Student: The target is a STAS-domain NTP-binding protein from Pseudomonadota, possibly just one domain of it. Its site consists of helices and neighbouring loops, and the binder is a nanobody.

Target: MIACDGERCRLGGAVTVDSVGGLLRELEPHLRGGVAELDFSAVEAADSAALALIFSAMRTARQEGRALRCTGMPASFTILADLYGVSDLLQA

Starting nanobody: AVQLQASGGGFVQPGGSLRLSCAASGFTSSNYDMGWFRQAPGKEREFVSSIFPGGGFTNYADSVKGRFTISRDNSKNTVYLQMNSLRAEDTATYYCAKIDVSINYPPKIYWGQGTQVTVSS

Predicted starting complex, target first:
Amino acid sequence: MIACDGERCRLGGAVTVDSVGGLLRELEPHLRGGVAELDFSAVEAADSAALALIFSAMRTARQEGRALRCTGMPASFTILADLYGVSDLLQA
Amino acid sequence: AVQLQASGGGFVQPGGSLRLSCAASGFTSSNYDMGWFRQAPGKEREFVSSIFPGGGFTNYADSVKGRFTISRDNSKNTVYLQMNSLRAEDTATYYCAKIDVSINYPPKIYWGQGTQVTVSS
């Protein structure tokens, strides 16, 4: 599930292979509408599909001329991003 | 016991193709991230490609996008890396890995034995 307020959307619950498609569909109008921050602090479960979500959301925001920040990410995502050679996702 | 047997390496000319295979045993590979990494002499091991459980999500290092394709055959518990348009800089030992991902602890990585890929005239 997501909760958006102004330039920020907070993701909660699970961000997994089973949920990421629905989350992206819900996020897209917000990303095109001005959102510049995704907050993961309320996420309770995640797998590597969370990285796929972040990649896709960053592409959408960039199409709108915005840099997307990702905050509240668990340390395991930083390690996974480094392992996968995509640590630049974590510049926020 | 987790075992990952990588094979299919060899010598190939620039522009050529190779297909690497990673036969998994001791676990169901479709339940985990599976990945390919490589290490060239004098360099750190680097990510090449991964395939996620379910869904069909795949990820590639920028240096191999459009040339390499990761895939999986769940009936054989095997992951593949199709490498096309090979270049000299692709020369490395290629490693298959099982990656156990969790939000609550660092990813656990189980490495297979490497297979050598050499791209040279």

How do they meet?

Tutor: All the structures and binding changes here are computed, not measured. Numbering runs sequentially along each chain, without an antibody scheme. Initially, the binder's D33 hydrogen-bonds to target S48 and Y84. Its CDR2 loop lies against target V20, S48, A52 and Y84, while CDR3 reaches residues including P74, L80 and L83. Each mutant is compared with the baseline, the best design so far.

Student: Would I99D be predicted to bind less well than the start?

Tutor: Yes, less well. In CDR3, I99 rests against target L83 and Y84, and with aspartate the binder has no reliable placement. A charge probably suits those greasy neighbours poorly.

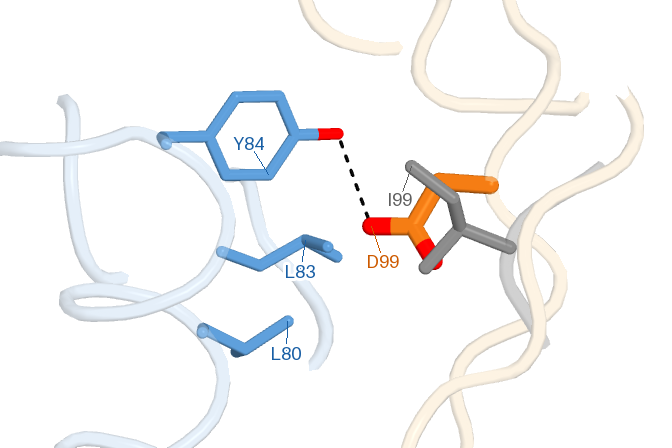
I99D near target L80, L83 and Y84, with the old side chain gray, the new one orange and target residues blue. Throughout, dashed lines are the polar contacts of just the one model drawn; the discussion ignores those that don't recur across predictions.

Student: So if I introduce D33L/G55Y/I103M, does predicted binding go down?

Tutor: No, it rises greatly, and this becomes the baseline. The binder shifts, and L33 in CDR1 trades aspartate's hydrogen bonds for contact with target L51. In CDR2, where glycine had no stable contact, Y55 hydrogen-bonds to the target's V17 backbone and touches V20 and G21. M103 retains target A45 and P74 and adds E44, plus hydrogen bonds involving backbone to A46 and S76. Broader packing may explain the gain, but no replacement can be credited alone.

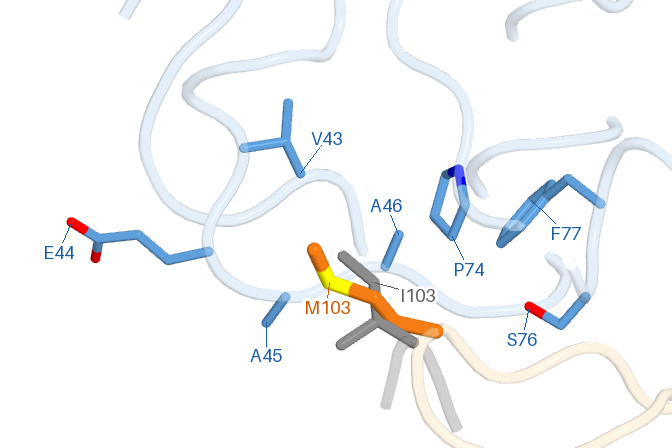
I103M beside target V43, E44, A45, A46, P74, S76 and F77.

Student: Does K108Y represent an improvement in modelled binding?

Tutor: No, a regression. Neither side chain at this CDR3 position holds a contact with the target. Elsewhere, some contacts form and others vanish, including binder N31's hydrogen bond to target D47, so the effect may be indirect.

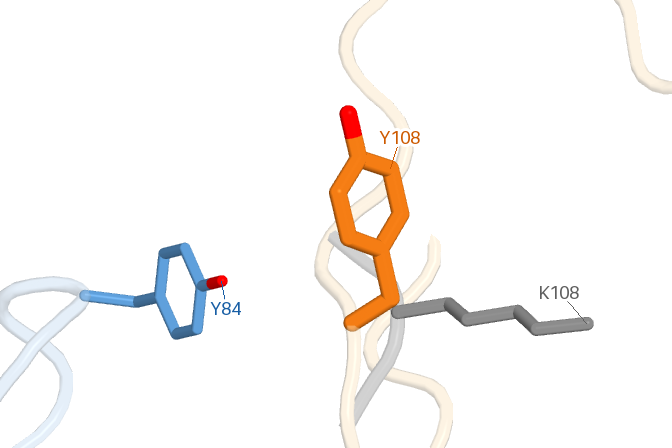
K108Y shown with target Y84.

Student: With L33D/F52Y/M103F, would you expect a stronger or weaker binder?

Tutor: Much weaker. D33 regains its hydrogen bonds to target S48 and Y84 but gives up L51. Y52 in CDR2 meets target Y84 instead of S48, A49 and A52. F103 adds target V43 and F77 but loses the backbone bond to A46. The interface partly reverts to its starting arrangement, though the blame cannot be divided.

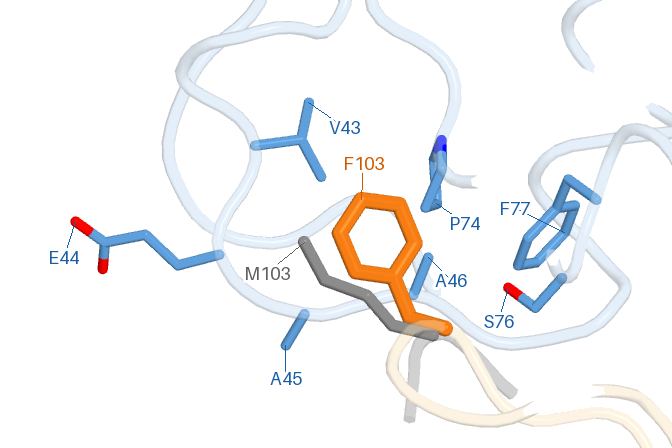
M103F among target V43, E44, A45, A46, P74, S76 and F77.

Student: Does G54I/M103F undermine the baseline's predicted binding?

Tutor: No, it builds on it, and both replacements carry forward. I54 in CDR2 reaches target V17, where glycine had no lasting contact. Relative to methionine, F103 leaves target E44 and A45, stays against A46 and P74, and gains F40, V43, M73 and F77. That hydrophobic pocket plausibly suits an aromatic ring, although either replacement could drive the gain.

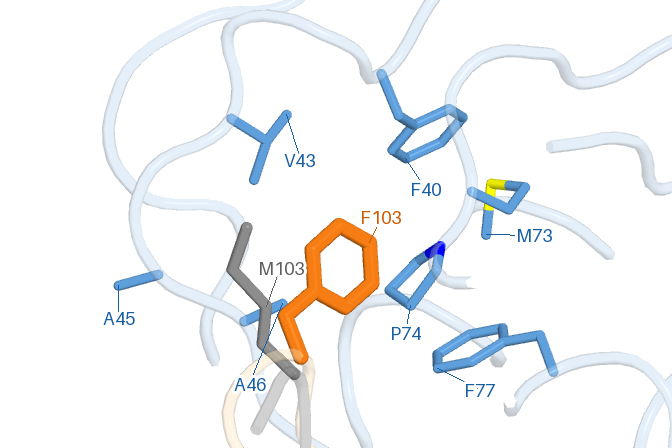
M103F with target F40, V43, A45, A46, M73, P74 and F77.

Student: Would V101N be expected to bind less well than this new baseline?

Tutor: Yes, far less well. In CDR3, V101 nestles among target D47, S48, L51, F77 and L80, with backbone hydrogen bonding to S48. The mutant cannot be placed reliably, probably because burying an amide among largely nonpolar neighbours costs it its bonds to water.

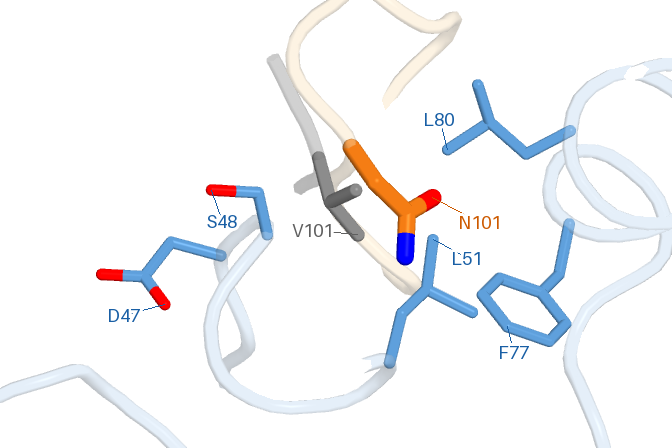
V101N among target D47, S48, L51, F77 and L80.

Student: If I introduce F52G, does computed binding go down?

Tutor: Yes, it drops sharply. The F52 ring covers target V17, S48, A49 and A52. Glycine likely leaves a gap and loosens CDR2, and no dependable binding arrangement emerges.

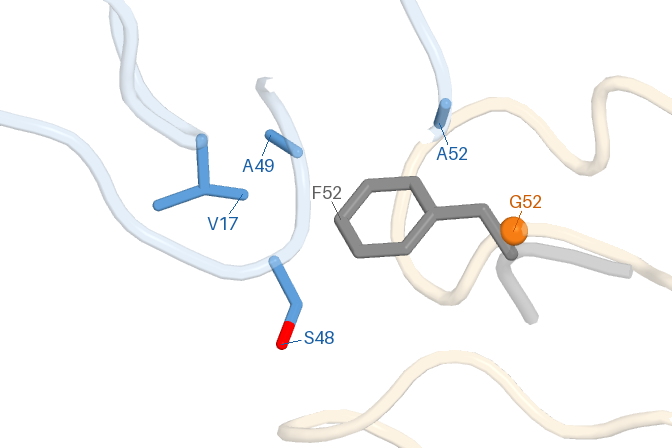
F52G, laid onto the earlier design's pose, near target V17, S48, A49 and A52.

Student: Is Y32G/D100P a predicted improvement?

Tutor: No, a large regression. Y32 in CDR1 and D100 in CDR3 only graze target S48, yet the mutant's placement is uncertain. Such light contacts don't explain the loss. Flexible glycine or rigid proline may alter the loops' shapes.

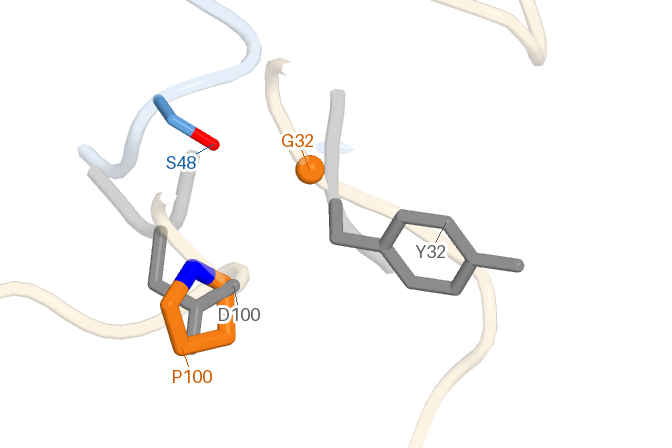
Y32G/D100P beside target S48.

Student: Would you call I54M/G56D/P106G a stronger or weaker binder in the predictions?

Tutor: Much weaker. M54 touches target V17 as isoleucine does, position 56 in CDR2 still has no stable partner, and position 106 in CDR3 still brushes target S76. Binder V101 loses target L80 while binder I99 gains Y84, but these small changes don't account for so large a drop.

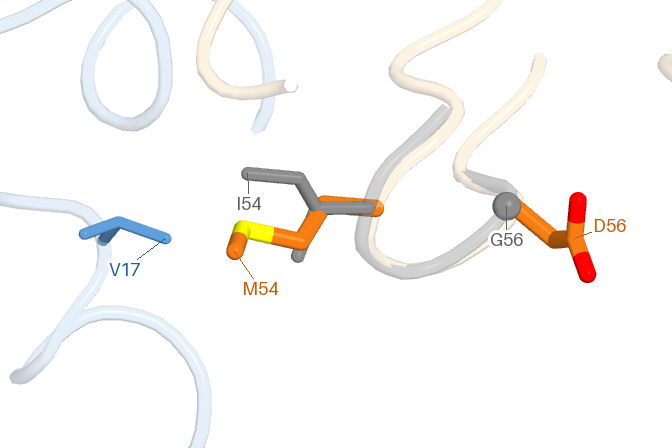
I54M/G56D near target V17.

Student: Does Y55I/F103Y undermine the baseline's modelled binding?

Tutor: Yes, severely, and the complex becomes uncertain. Isoleucine has no side-chain group to hydrogen-bond with the target's V17 backbone, while Y103 would bring a hydroxyl toward the pocket around target F40 and F77. Either could be costly.

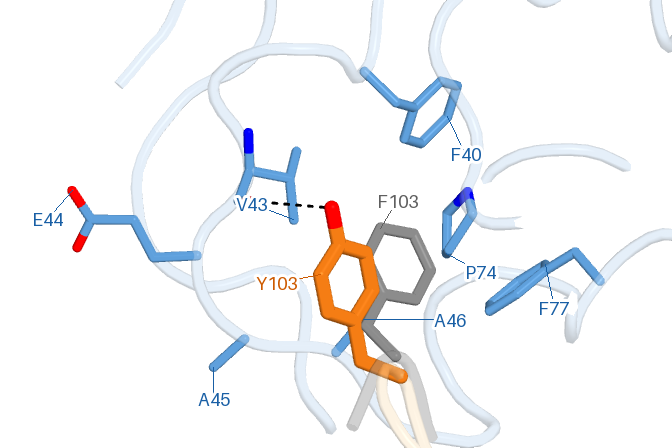
F103Y with target F40, V43, E44, A45, A46, P74 and F77.

Student: Would T58V/I109R be predicted to bind less well?

Tutor: Yes, far less well, with no trustworthy placement. In the baseline, T58 in CDR2 has a backbone hydrogen bond with target R59, and I109 in CDR3 leans on target L83. Valine could in principle keep a backbone bond, so I suspect the charge beside leucine, though this pair cannot establish that.

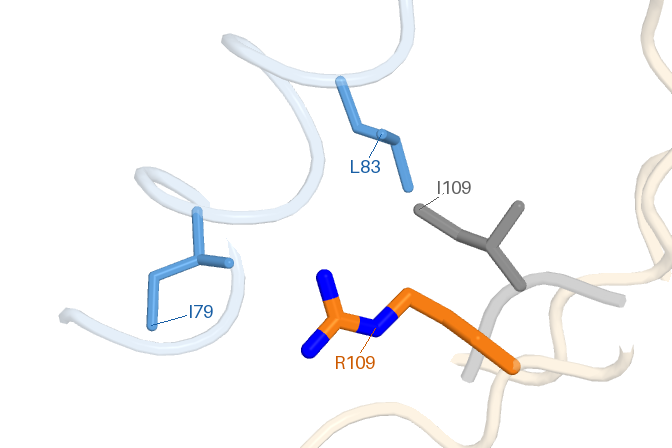
I109R beside target I79 and L83.

Student: So if I introduce F52Y alone, does predicted binding go down?

Tutor: No, it goes up, giving a new baseline. Y52 keeps target S48, A49 and A52 but leaves V17, and shows no new hydrogen bond, so the contacts don't explain the gain. This replacement also appears in the much weaker L33D/F52Y/M103F prediction: a losing combination can contain a change that helps in another setting.

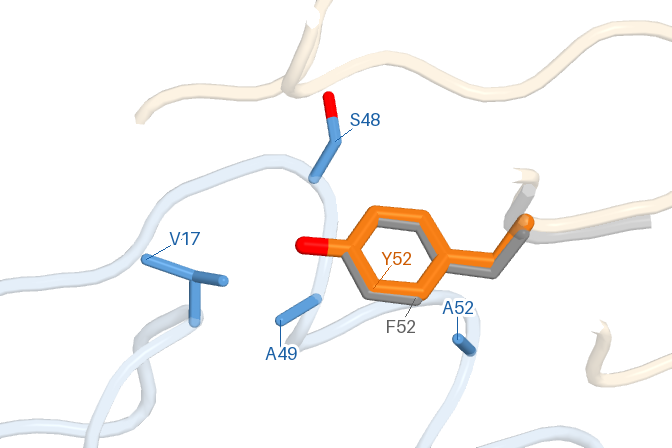
F52Y near target V17, S48, A49 and A52.

Student: Does S50T/Y52V/V101D improve computed binding?

Tutor: No, it is a major regression, with no settled placement. It alters S50 in CDR2 beside target Y84, removes the ring over target A49 and A52, and puts a charge where valine meets target L51, F77 and L80. Repulsion from target D47 might contribute, but the effects are entangled.

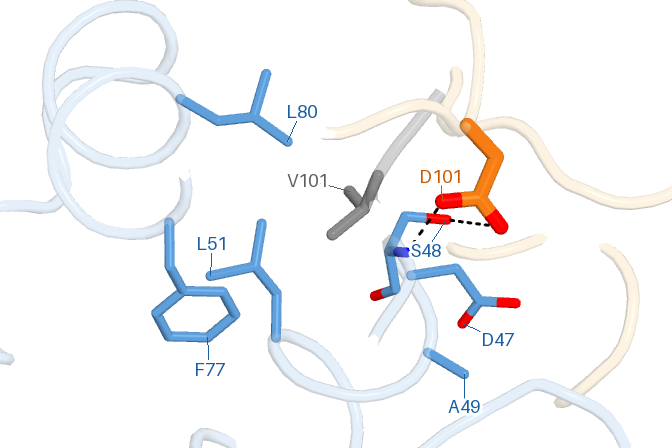
V101D among target D47, S48, A49, L51, F77 and L80.

Student: With I109K, would you expect a stronger or weaker binder?

Tutor: Much weaker. Isoleucine's contact with target L83 gives way to an unreliable complex. This replacement stands alone and agrees with the arginine mutant, suggesting that a long, positively charged side chain is a poor partner for that leucine.

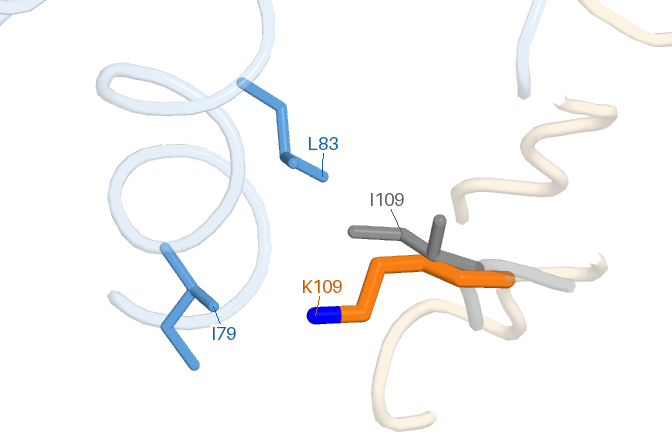
I109K beside target I79 and L83.

Student: Does Y55G undermine what the baseline is predicted to do well?

Tutor: Yes, greatly. Y55 lies against target V17 and V20 and hydrogen-bonds to the V17 backbone. Without its side chain, the binder's position is doubtful, so tyrosine probably anchors this edge of the interface.

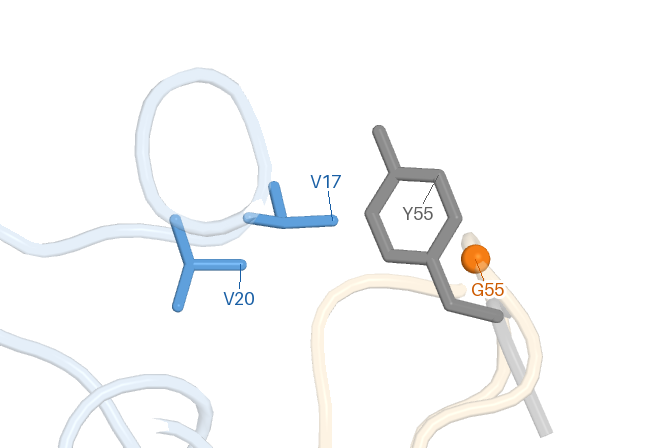
Y55G near target V17 and V20.

Student: Would Y32G/I54L/P107R bind less well in the predictions?

Tutor: Yes, far less well. In the baseline, Y32 skims target S48, I54 meets V17, and P107 in CDR3 sits against target S76 and L80. The mutant finds no convincing fit. Losing proline's rigidity or adding charge might matter, as might Y32G, which is never tried alone.

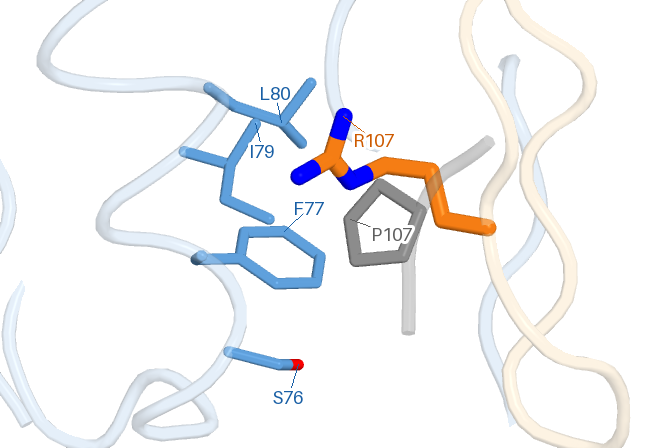
P107R, laid onto the earlier design's pose, with target S76, F77, I79 and L80.

Student: If I introduce L33M/S50M/P107L, does modelled binding go down?

Tutor: Yes, steeply. L33 normally touches target S48 and L51, S50 meets target Y84, and P107 meets target S76 and L80. The mutant has no reliable placement despite its hydrophobic replacements, perhaps because longer side chains crowd the interface or CDR3 changes shape.

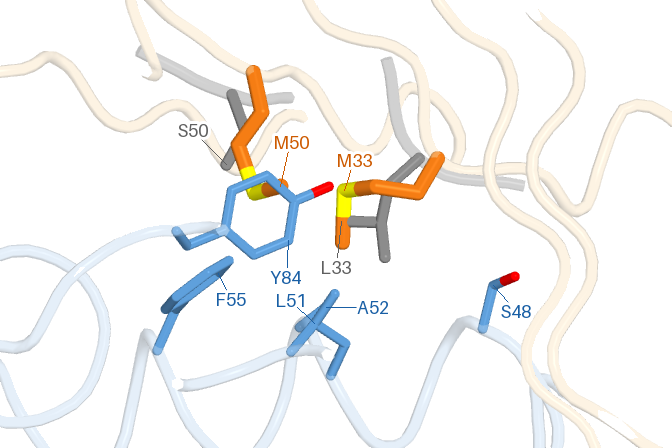
L33M/S50M near target S48, L51, A52, F55 and Y84.

Student: Which design comes out best overall?

Tutor: The one carrying D33L/F52Y/G54I/G55Y/I103F. It is predicted to bind far better than the start, with a confidently modelled interface.

Its sequence: AVQLQASGGGFVQPGGSLRLSCAASGFTSSNYLMGWFRQAPGKEREFVSSIYPIYGFTNYADSVKGRFTISRDNSKNTVYLQMNSLRAEDTATYYCAKIDVSFNYPPKIYWGQGTQVTVSS

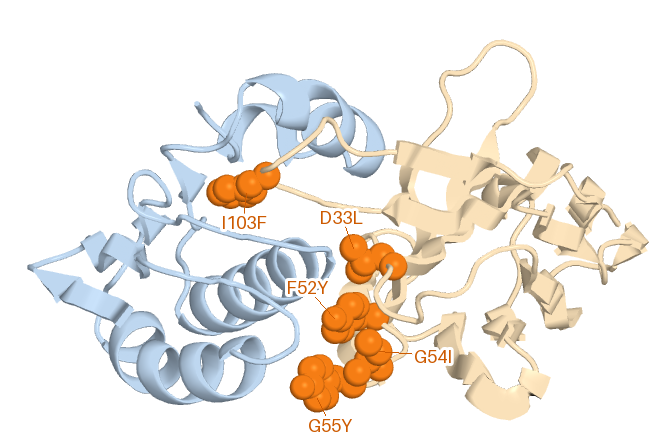
The whole final complex, with the target pale blue, the binder pale orange and side chains that differ from the start as orange spheres.

Student: What does this target want from a binder?

Tutor: The predictions favor closely fitted hydrophobic side chains, supported by backbone hydrogen bonds to target V17, A46 and S48. Single replacements support tyrosine at binder position 52 over target A49 and A52, tyrosine at 55 against target V17 and V20, and compact valine at 101 among target L51, F77 and L80. They also support keeping isoleucine at 99, and at 109 beside target L83.

With evidence only from combinations, they favor binder L33 against target L51, I54 against target V17, P107 beside target L80, and F103 in the pocket of target V43, M73, P74 and F77.

They disfavor aspartate at binder position 99, polar side chains at 101, positive charge at 109, and stripping the rings from 52 or 55. Extra hydrophobic bulk is no guarantee of better predicted binding, and even a position without steady contacts, such as binder K108, can be costly to change.